# Reshaping a minibinder against a DUF1579 protein

The target is a DUF1579 domain-containing protein from Streptomyces phaeofaciens, possibly just one domain of it. Its binding site is a patch of strands and neighboring loops, where hydrophobic side chains lie close to charged ones.

Target sequence: MSSPHDFDFLHGDVWHIANRRRTDFLDPDGTWEAFPATARCLPLFDGAANLDEIDMPHLGAKGLTLRLFDPALRTWSLHWSSSTTGTLFPPVVGRFEDGHGTFHGEDTHDGKDVRVRFVWSGISPAAAHWEQAFSVDGGQTWVTNWTMALSRPASGTRTG

Starting binder, a helical design of 64 residues: MDENEPVSPEDEARFRALKEIAKAGGPDAEEAFAQVFALTDKYPRLRDDVIYMGYEYQRFKRRQ

Computed backbone of the complex, before any changes:
Amino acid sequence: MSSPHDFDFLHGDVWHIANRRRTDFLDPDGTWEAFPATARCLPLFDGAANLDEIDMPHLGAKGLTLRLFDPALRTWSLHWSSSTTGTLFPPVVGRFEDGHGTFHGEDTHDGKDVRVRFVWSGISPAAAHWEQAFSVDGGQTWVTNWTMALSRPASGTRTG
Amino acid sequence: MDENEPVSPEDEARFRALKEIAKAGGPDAEEAFAQVFALTDKYPRLRDDVIYMGYEYQRFKRRQ
């Protein structure tokens, strides 16, 4: 059952992130680029919200994600922005179940309506995995187009 | 119900159109939300949309 503590694993020391991102988000046979990033997540609302900034020098951009827990619905909404646009993208909404978070939303991409899916998995204090997929056919088929492998040193590593 | 039953092309197009009407929040939005949720009941393949459209419905109601 989802709770306001579902994202507590993100809080604290900086994450090192290995990105893999398709050059064409809609091409299931297309090429992948790989690049590093870093992020740090600030807890808000006693854990019922959080805000992170991801620094992606390869893309010349930073990303901002605000995550909000709705206690009535018991869902999270995830709102993100790019430093290059200064606007919020449509949110994805979902829940955690058994350490696995699945979130859906809607957007447009290259003039096409797409369904968006985020999946959080492999979650521990020192590692996590995130992926994004788009569907152009109402969720019947999906193209995974961006993954992040998050890692950081285990507990006891000095950070200053 | 068969979780793999495909959504008919007619109902798929209708679902997309209804979602746009619902999210616009105009005079037809309440009925459009009702029809969206009816389609998610009819087709298990659409139930991934229930959480997202529930969030949109809550936003719509909070603005009234």
């Amino acid at each position: 059952m989802s709770s306001p503590h579902d994202f507590d694993f993100l809080h604290g020391d900086v994450w090192h992130i290995a990105n893999r991102r398709r050059t064409d988000f809609l091409d299931p046979d297309g090429t992948w680029e790989a690049f590093p990033a870093t992020a740090r997540c600030l807890p808000l609302f006693d854990g019922a919200a959080n805000l992170d900034e991801i620094d992606m020098p390869h893309l010349g951009a930073k990303g901002l994600t605000l995550r909000l827990f709705d206690p009535a619905l018991r869902t999270w909404s995830l709102h993100w922005s790019s430093s290059t646009t200064g606007t919020l993208f449509p949110p994805v909404v979902g829940r955690f179940e058994d350490g696995h978070g699945t979130f859906h939303g809607e957007d447009t991409h290259d003039g096409k309506d797409v369904r968006v899916r985020f999946v959080w998995s492999g979650i521990s204090p020192a590692a996590a995995h995130w992926e994004q997929a788009f569907s152009v056919d109402g969720g019947q088929t999906w193209v995974t187009n961006w993954t992040m492998a998050l890692s950081r040193p285990a507990s006891g590593t000095r950070t200053g | 119900m068969d979780e793999n039953e495909p959504v008919s092309p007619e109902d798929e197009a209708r679902f997309r159109a209804l979602k746009e009407i619902a999210k616009a929040g105009g005079p037809d939005a309440e009925e459009a939300f009702a029809q969206v949720f009816a389609l998610t009941d009819k087709y298990p393949r659409l139930r991934d949309d229930v959480i997202y459209m529930g969030y949109e419905y809550q936003r719509f109601k909070r603005r009234q």

All structures and binding outcomes here are computed, not measured. Each mutant is made from, and compared with, the best design so far. Swaps are always in the binder, and the residues they contact are the target's.

## Asp49→Glu/Gln58→Asp

On binder helix 3, Asp49 forms a salt bridge with target Arg115 but lies near the like-charged Glu106. Gln58 rests against target Leu73. The mutant ranks far worse, with no reliable placement on the target. Both swaps may put negative charge in awkward places, but their effects cannot be separated.

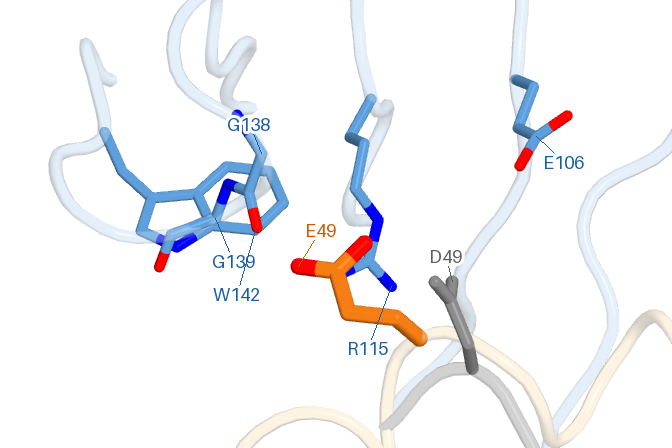
Asp49→Glu overlaid on the earlier pose near Glu106 and Arg115, with the old side chain gray, the new one orange and target residues blue. In every panel, a dashed line is a polar contact in that particular model; some don't hold up in repeat predictions, and the text doesn't count them.

## Lys19→Leu/Ile51→Pro

Lys19, on helix 1, pairs with target Glu106, while Ile51 covers Thr75, Val93 and Arg95. Predicted binding is far worse, and the binder's position becomes uncertain. The lost charge, the altered packing or both could be responsible.

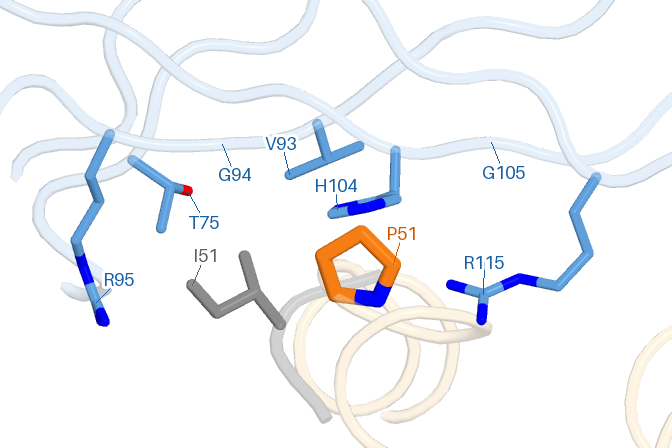
Ile51→Pro overlaid on the earlier pose near target Thr75, Val93 and Arg95.

## Glu20→Asp/Asp48→Leu

Glu20 sits near another acid, target Asp113, and Asp48 leans on His104. This pair ranks far worse and yields no dependable pose. Position 20 keeps its charge, so Leu48 is the bigger chemical change, though it is not tested alone.

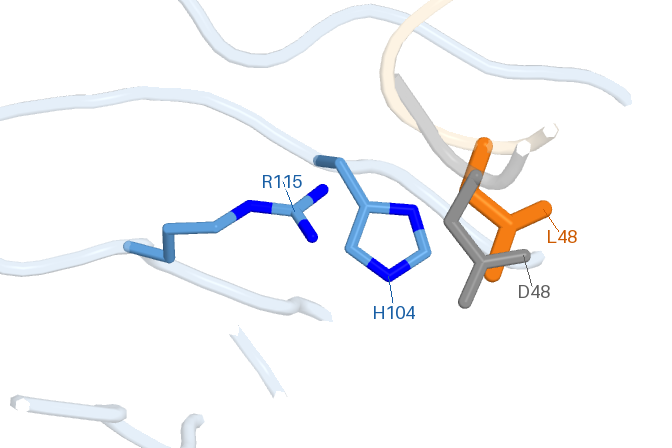
Asp48→Leu overlaid on the earlier pose beside target His104 and Arg115.

## Arg62→Lys

Near the binder's end, Arg62 makes a salt bridge with target Asp70. With lysine, the design is predicted to bind worse, and its placement is unclear. The charge is unchanged, so arginine's reach or broader hydrogen-bonding group may matter in this design.

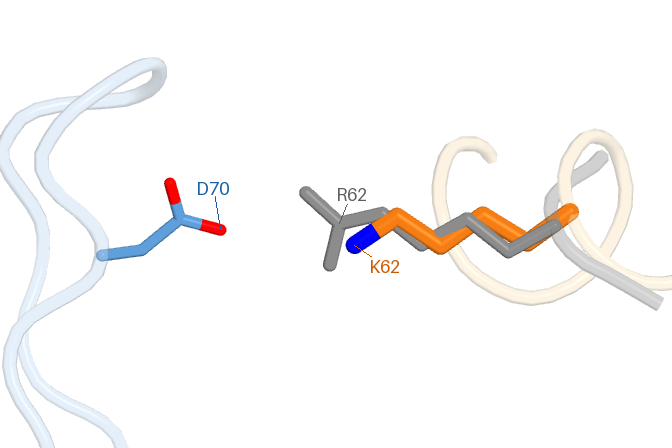
Arg62→Lys with target Asp70.

## Tyr52→Lys/Tyr55→Ser

Tyr52 lies over target Val93, Gly105 and Glu106, and Tyr55 over Ser77, Pro91 and Val93. Replacing both ranks far worse. No convincing complex emerges, plausibly because neither a flexible lysine nor a small serine covers this surface as a ring does.

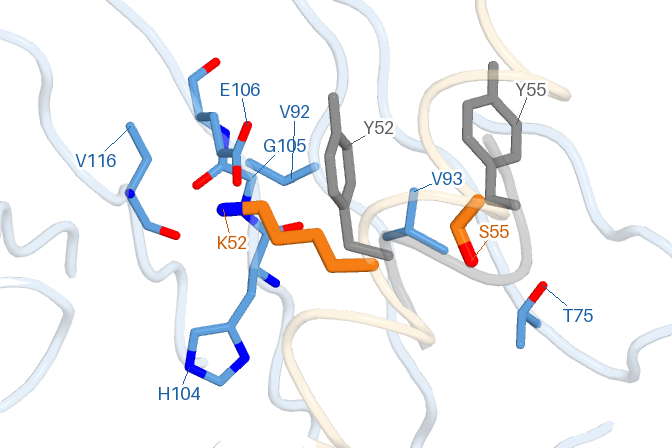
Tyr52→Lys/Tyr55→Ser overlaid on the earlier pose near target Val93, Gly105 and Glu106.

## Asp48→Ser/Tyr52→Leu

These swaps replace the residue against target His104 and the ring over Val93, Gly105 and Glu106. The mutant is predicted to bind far worse and has no well-defined pose. Hydrophobicity alone may be insufficient at 52, but losing Asp48 could also explain the result.

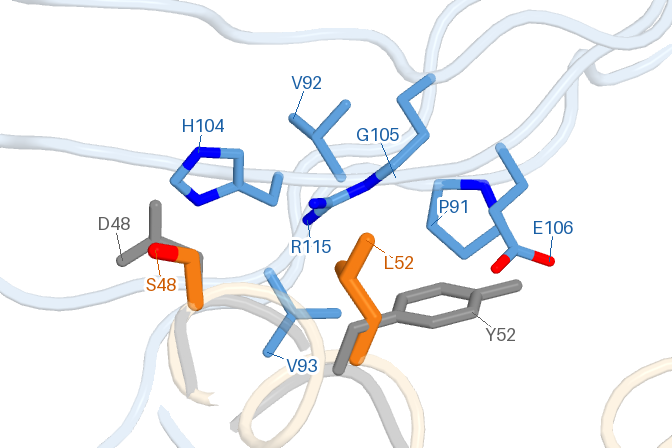
Asp48→Ser/Tyr52→Leu overlaid on the earlier pose near target Val93, His104 and Glu106.

## Lys23→Val/Arg45→Gln

Lys23 forms a salt bridge with target Glu106, whereas Arg45 only grazes Gln140. The design ranks far worse, without a trustworthy binding position. Removing a partner of Glu106 is a plausible cause, although two positive charges go at once.

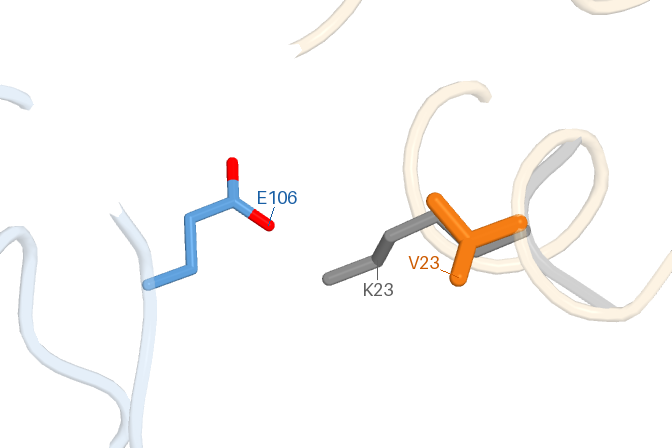
Lys23→Val overlaid on the earlier pose beside target Glu106.

## Glu20→Gly/Arg45→Met

Here the swaps remove the acid near target Asp113 and the arginine that brushes Gln140. The ranking is about the same, and the starting design stays. Neither new residue keeps a lasting contact, and binder Glu12 loses its hydrogen bond to Gln140. Neither original side chain seems essential here.

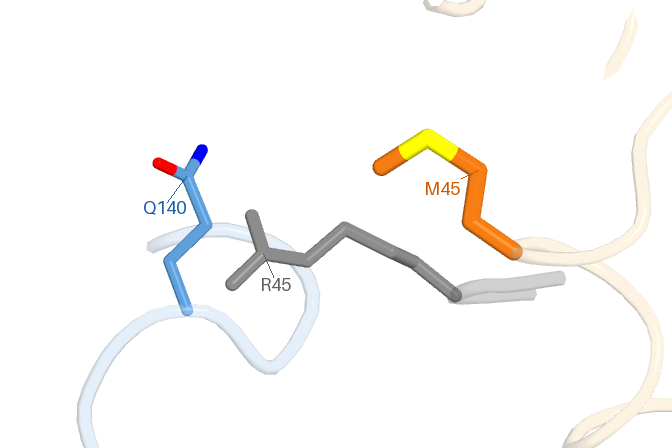
Arg45→Met with target Gln140.

## Asp49→Leu

Asp49 lies between an attractive charge, target Arg115, and a repulsive one, Glu106. Leucine ranks better, making this the best design so far.

Leu49 nestles against Gly105, Glu106 and Arg115. Binder Asp48 picks up the salt bridge to Arg115, and new backbone hydrogen bonds link binder Arg45 to Arg115 and Asp48 to His104, although Glu12's bond to Gln140 goes. Charged side chains have nonpolar stems, and packing against them while removing a repulsion likely explains the gain.

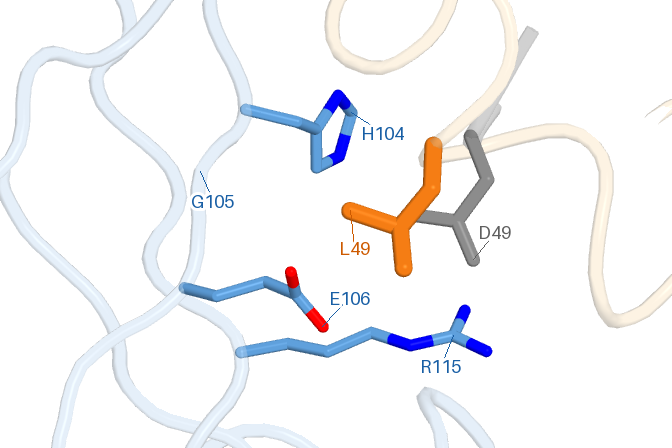
Asp49→Leu among target His104, Gly105, Glu106 and Arg115.

## Ile51→Pro/Gly54→Gln

In the Leu49 design, Ile51 touches target Thr75, Val93 and Arg95, and Gly54 scarcely reaches Leu73. The mutant is predicted to bind better, so both swaps are carried forward.

Pro51 sits against Val93 and Gly94, and Gln54 now lies along Leu73. The Asp48 and Arg62 salt bridges disappear, as does a hydrogen bond from Arg45 to target Gln140. Added packing may outweigh these losses, but neither swap can be credited alone. Proline, usually awkward in a helix, is evidently tolerated here.

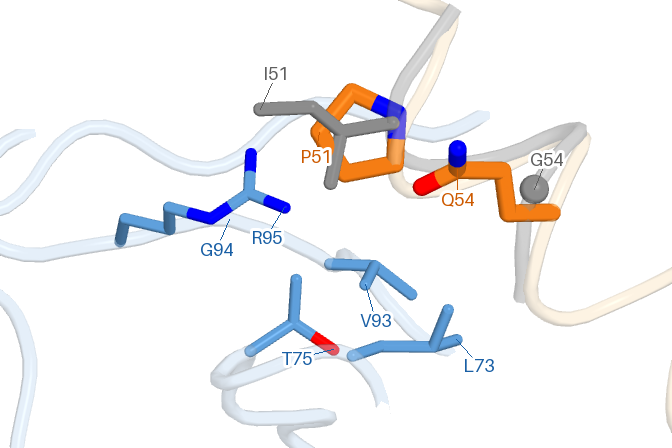
Ile51→Pro/Gly54→Gln near target Leu73, Val93 and Gly94.

## Lys19→Leu

Lys19 both presses against target Glu106 and pairs with its charge. On its own, this swap ranks worse. Leucine keeps the packing but cannot form the salt bridge, and binder Lys23 loses its bridge to Glu106 too. Positive charge therefore appears useful at 19.

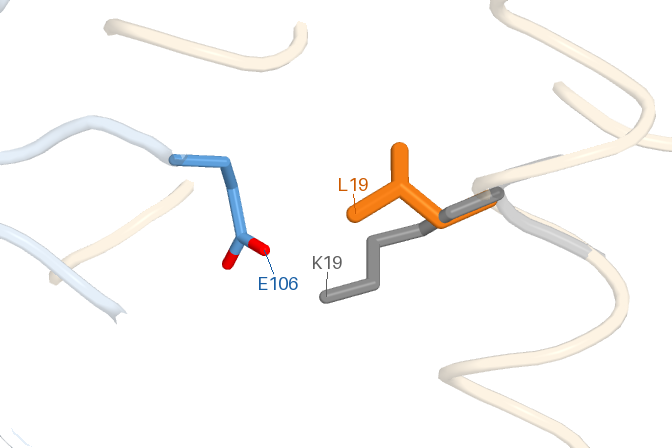
Lys19→Leu beside target Glu106.

## Asp48→Arg

Asp48 still rests on target His104, now without its salt bridge. Arginine is predicted to bind far worse, leaving the pose unresolved. A long, positive side chain may fit poorly near target Arg115 and Arg117. Leucine and serine also appeared here in much poorer mutants, consistent with a preference for aspartate.

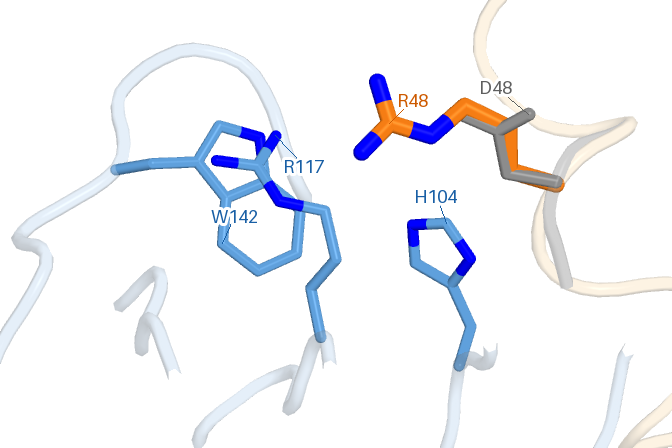
Asp48→Arg overlaid on the earlier pose near target His104, Arg117 and Trp142.

## Leu46→Asp/Pro51→Asn

Leu46 makes only glancing contact with target Arg115, and Pro51 lies on Val93 and Gly94. The pair ranks worse. Yet Asp46 forms a salt bridge with Arg115, Asn51 adds contact with Thr75 and a hydrogen bond to Arg95, and binder Arg62 regains Asp70. These contacts do not explain the decline, though burying polar groups can cost more than their bonds repay.

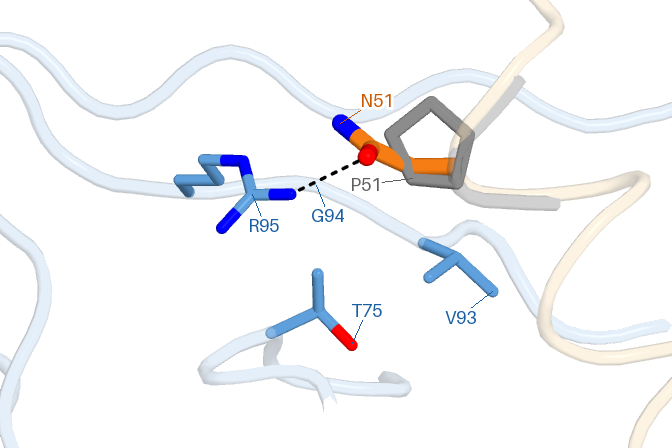
Pro51→Asn among target Thr75, Val93, Gly94 and Arg95.

## Lys19→Arg/Leu49→Phe

Lys19 pairs with target Glu106, while Leu49 contacts His104, Gly105, Glu106 and Arg115. The ranking holds roughly level, and neither swap is kept. Arg19 preserves the salt bridge, and Phe49 covers much the same patch, with binder Tyr52 now reaching His104. Binder Glu56 also comes close to the like-charged Glu106. Keeping each position's chemical character probably preserves its role.

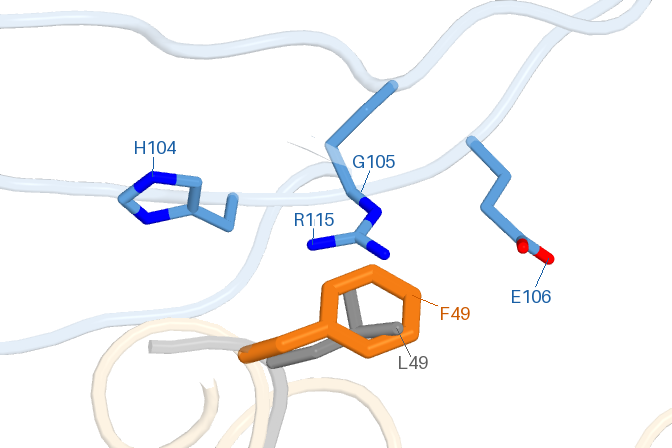
Leu49→Phe among target His104, Gly105, Glu106 and Arg115.

## Arg16→Glu/Pro51→Trp

Arg16 hardly meets target Asp113, and Pro51 covers only Val93 and Gly94. This mutant ranks better and becomes the best design so far.

Trp51 spreads across Thr75, Val93, Gly94 and Arg95. Glu16 forms a salt bridge with Arg115, despite lying near Glu106. Binder Arg45 gains a hydrogen bond to the backbone of Gly138, while also nearing the like-charged Arg115. The broad ring and the new charge pair may both contribute.

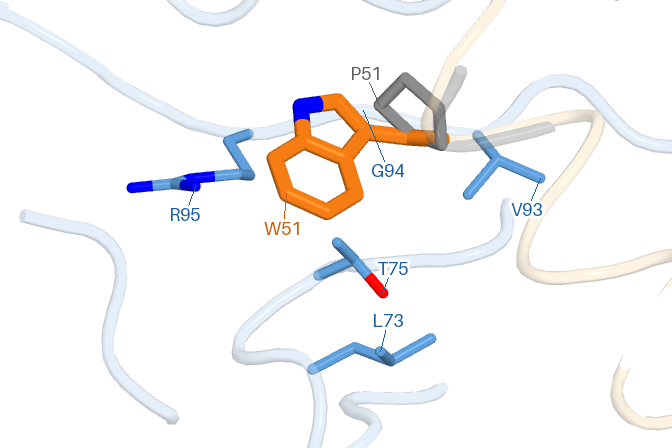
Pro51→Trp with target Thr75, Val93, Gly94 and Arg95.

## Glu12→Phe/Glu16→Ile

Glu12 skims the target loop at Asp137, Gly138 and Gln140, and Glu16 pairs with Arg115. Predicted binding is far worse, with no clear docking arrangement. Losing the salt bridge may hurt, as may placing hydrophobic groups by this polar edge.

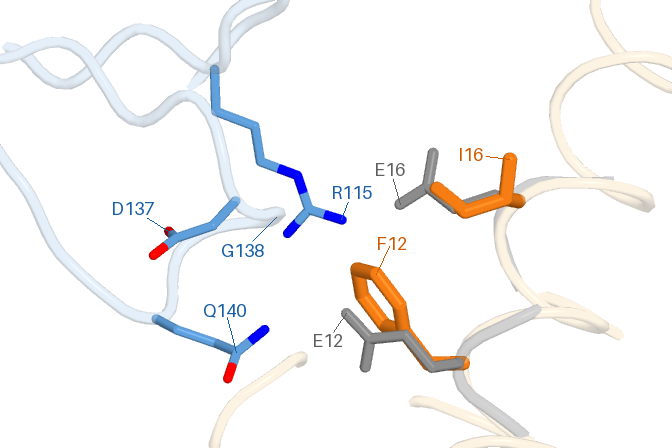
Glu12→Phe/Glu16→Ile overlaid on the earlier pose near target Arg115, Asp137, Gly138 and Gln140.

## Lys23→Ile/Ala34→Arg

Lys23 bridges to target Glu106, while Ala34, on helix 2, has no persistent target contact. The mutant ranks far worse. Neither new residue holds onto the target, and binder Arg45 loses its bond to Gly138. As with Val23, the missing lysine is a suspect, although Arg34 could disturb the binder itself.

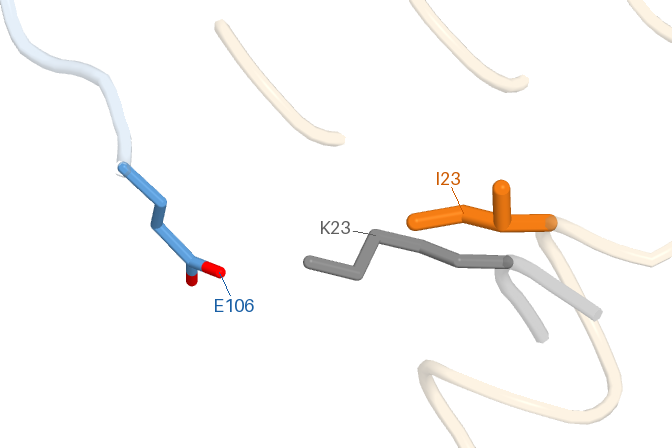
Lys23→Ile with target Glu106.

## What this target wants

The best design overall carries Arg16→Glu/Asp49→Leu/Ile51→Trp/Gly54→Gln. It ranks far better than the start, and its interface is predicted with confidence.

Final sequence: MDENEPVSPEDEARFEALKEIAKAGGPDAEEAFAQVFALTDKYPRLRDLVWYMQYEYQRFKRRQ

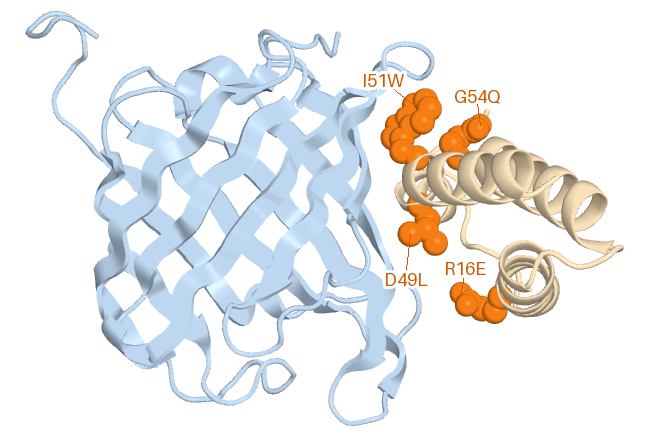
The final complex, with the target pale blue, the binder pale orange and side chains that differ from the start as orange spheres.

The predictions favor a broad packing face on binder helix 3. Trp51, Tyr52 and Tyr55 surround target Val93, and Gln54 reaches Leu73. Position 49 suits a hydrophobic residue, leucine or possibly phenylalanine, against Gly105, Glu106 and Arg115. Position 48 does best as aspartate beside His104.

On helix 1, they favor complementary charges: positive residues at 19 and 23 for target Glu106, and glutamate at 16 for Arg115. The evidence is most direct at 19, 48 and 49, where swaps were tested alone.

The predictions argue against arginine at 48, replacing the tyrosines with nonaromatic residues, and trading helix 1's paired charges for hydrophobic groups. Extra polar bonds alone do not ensure better predicted binding.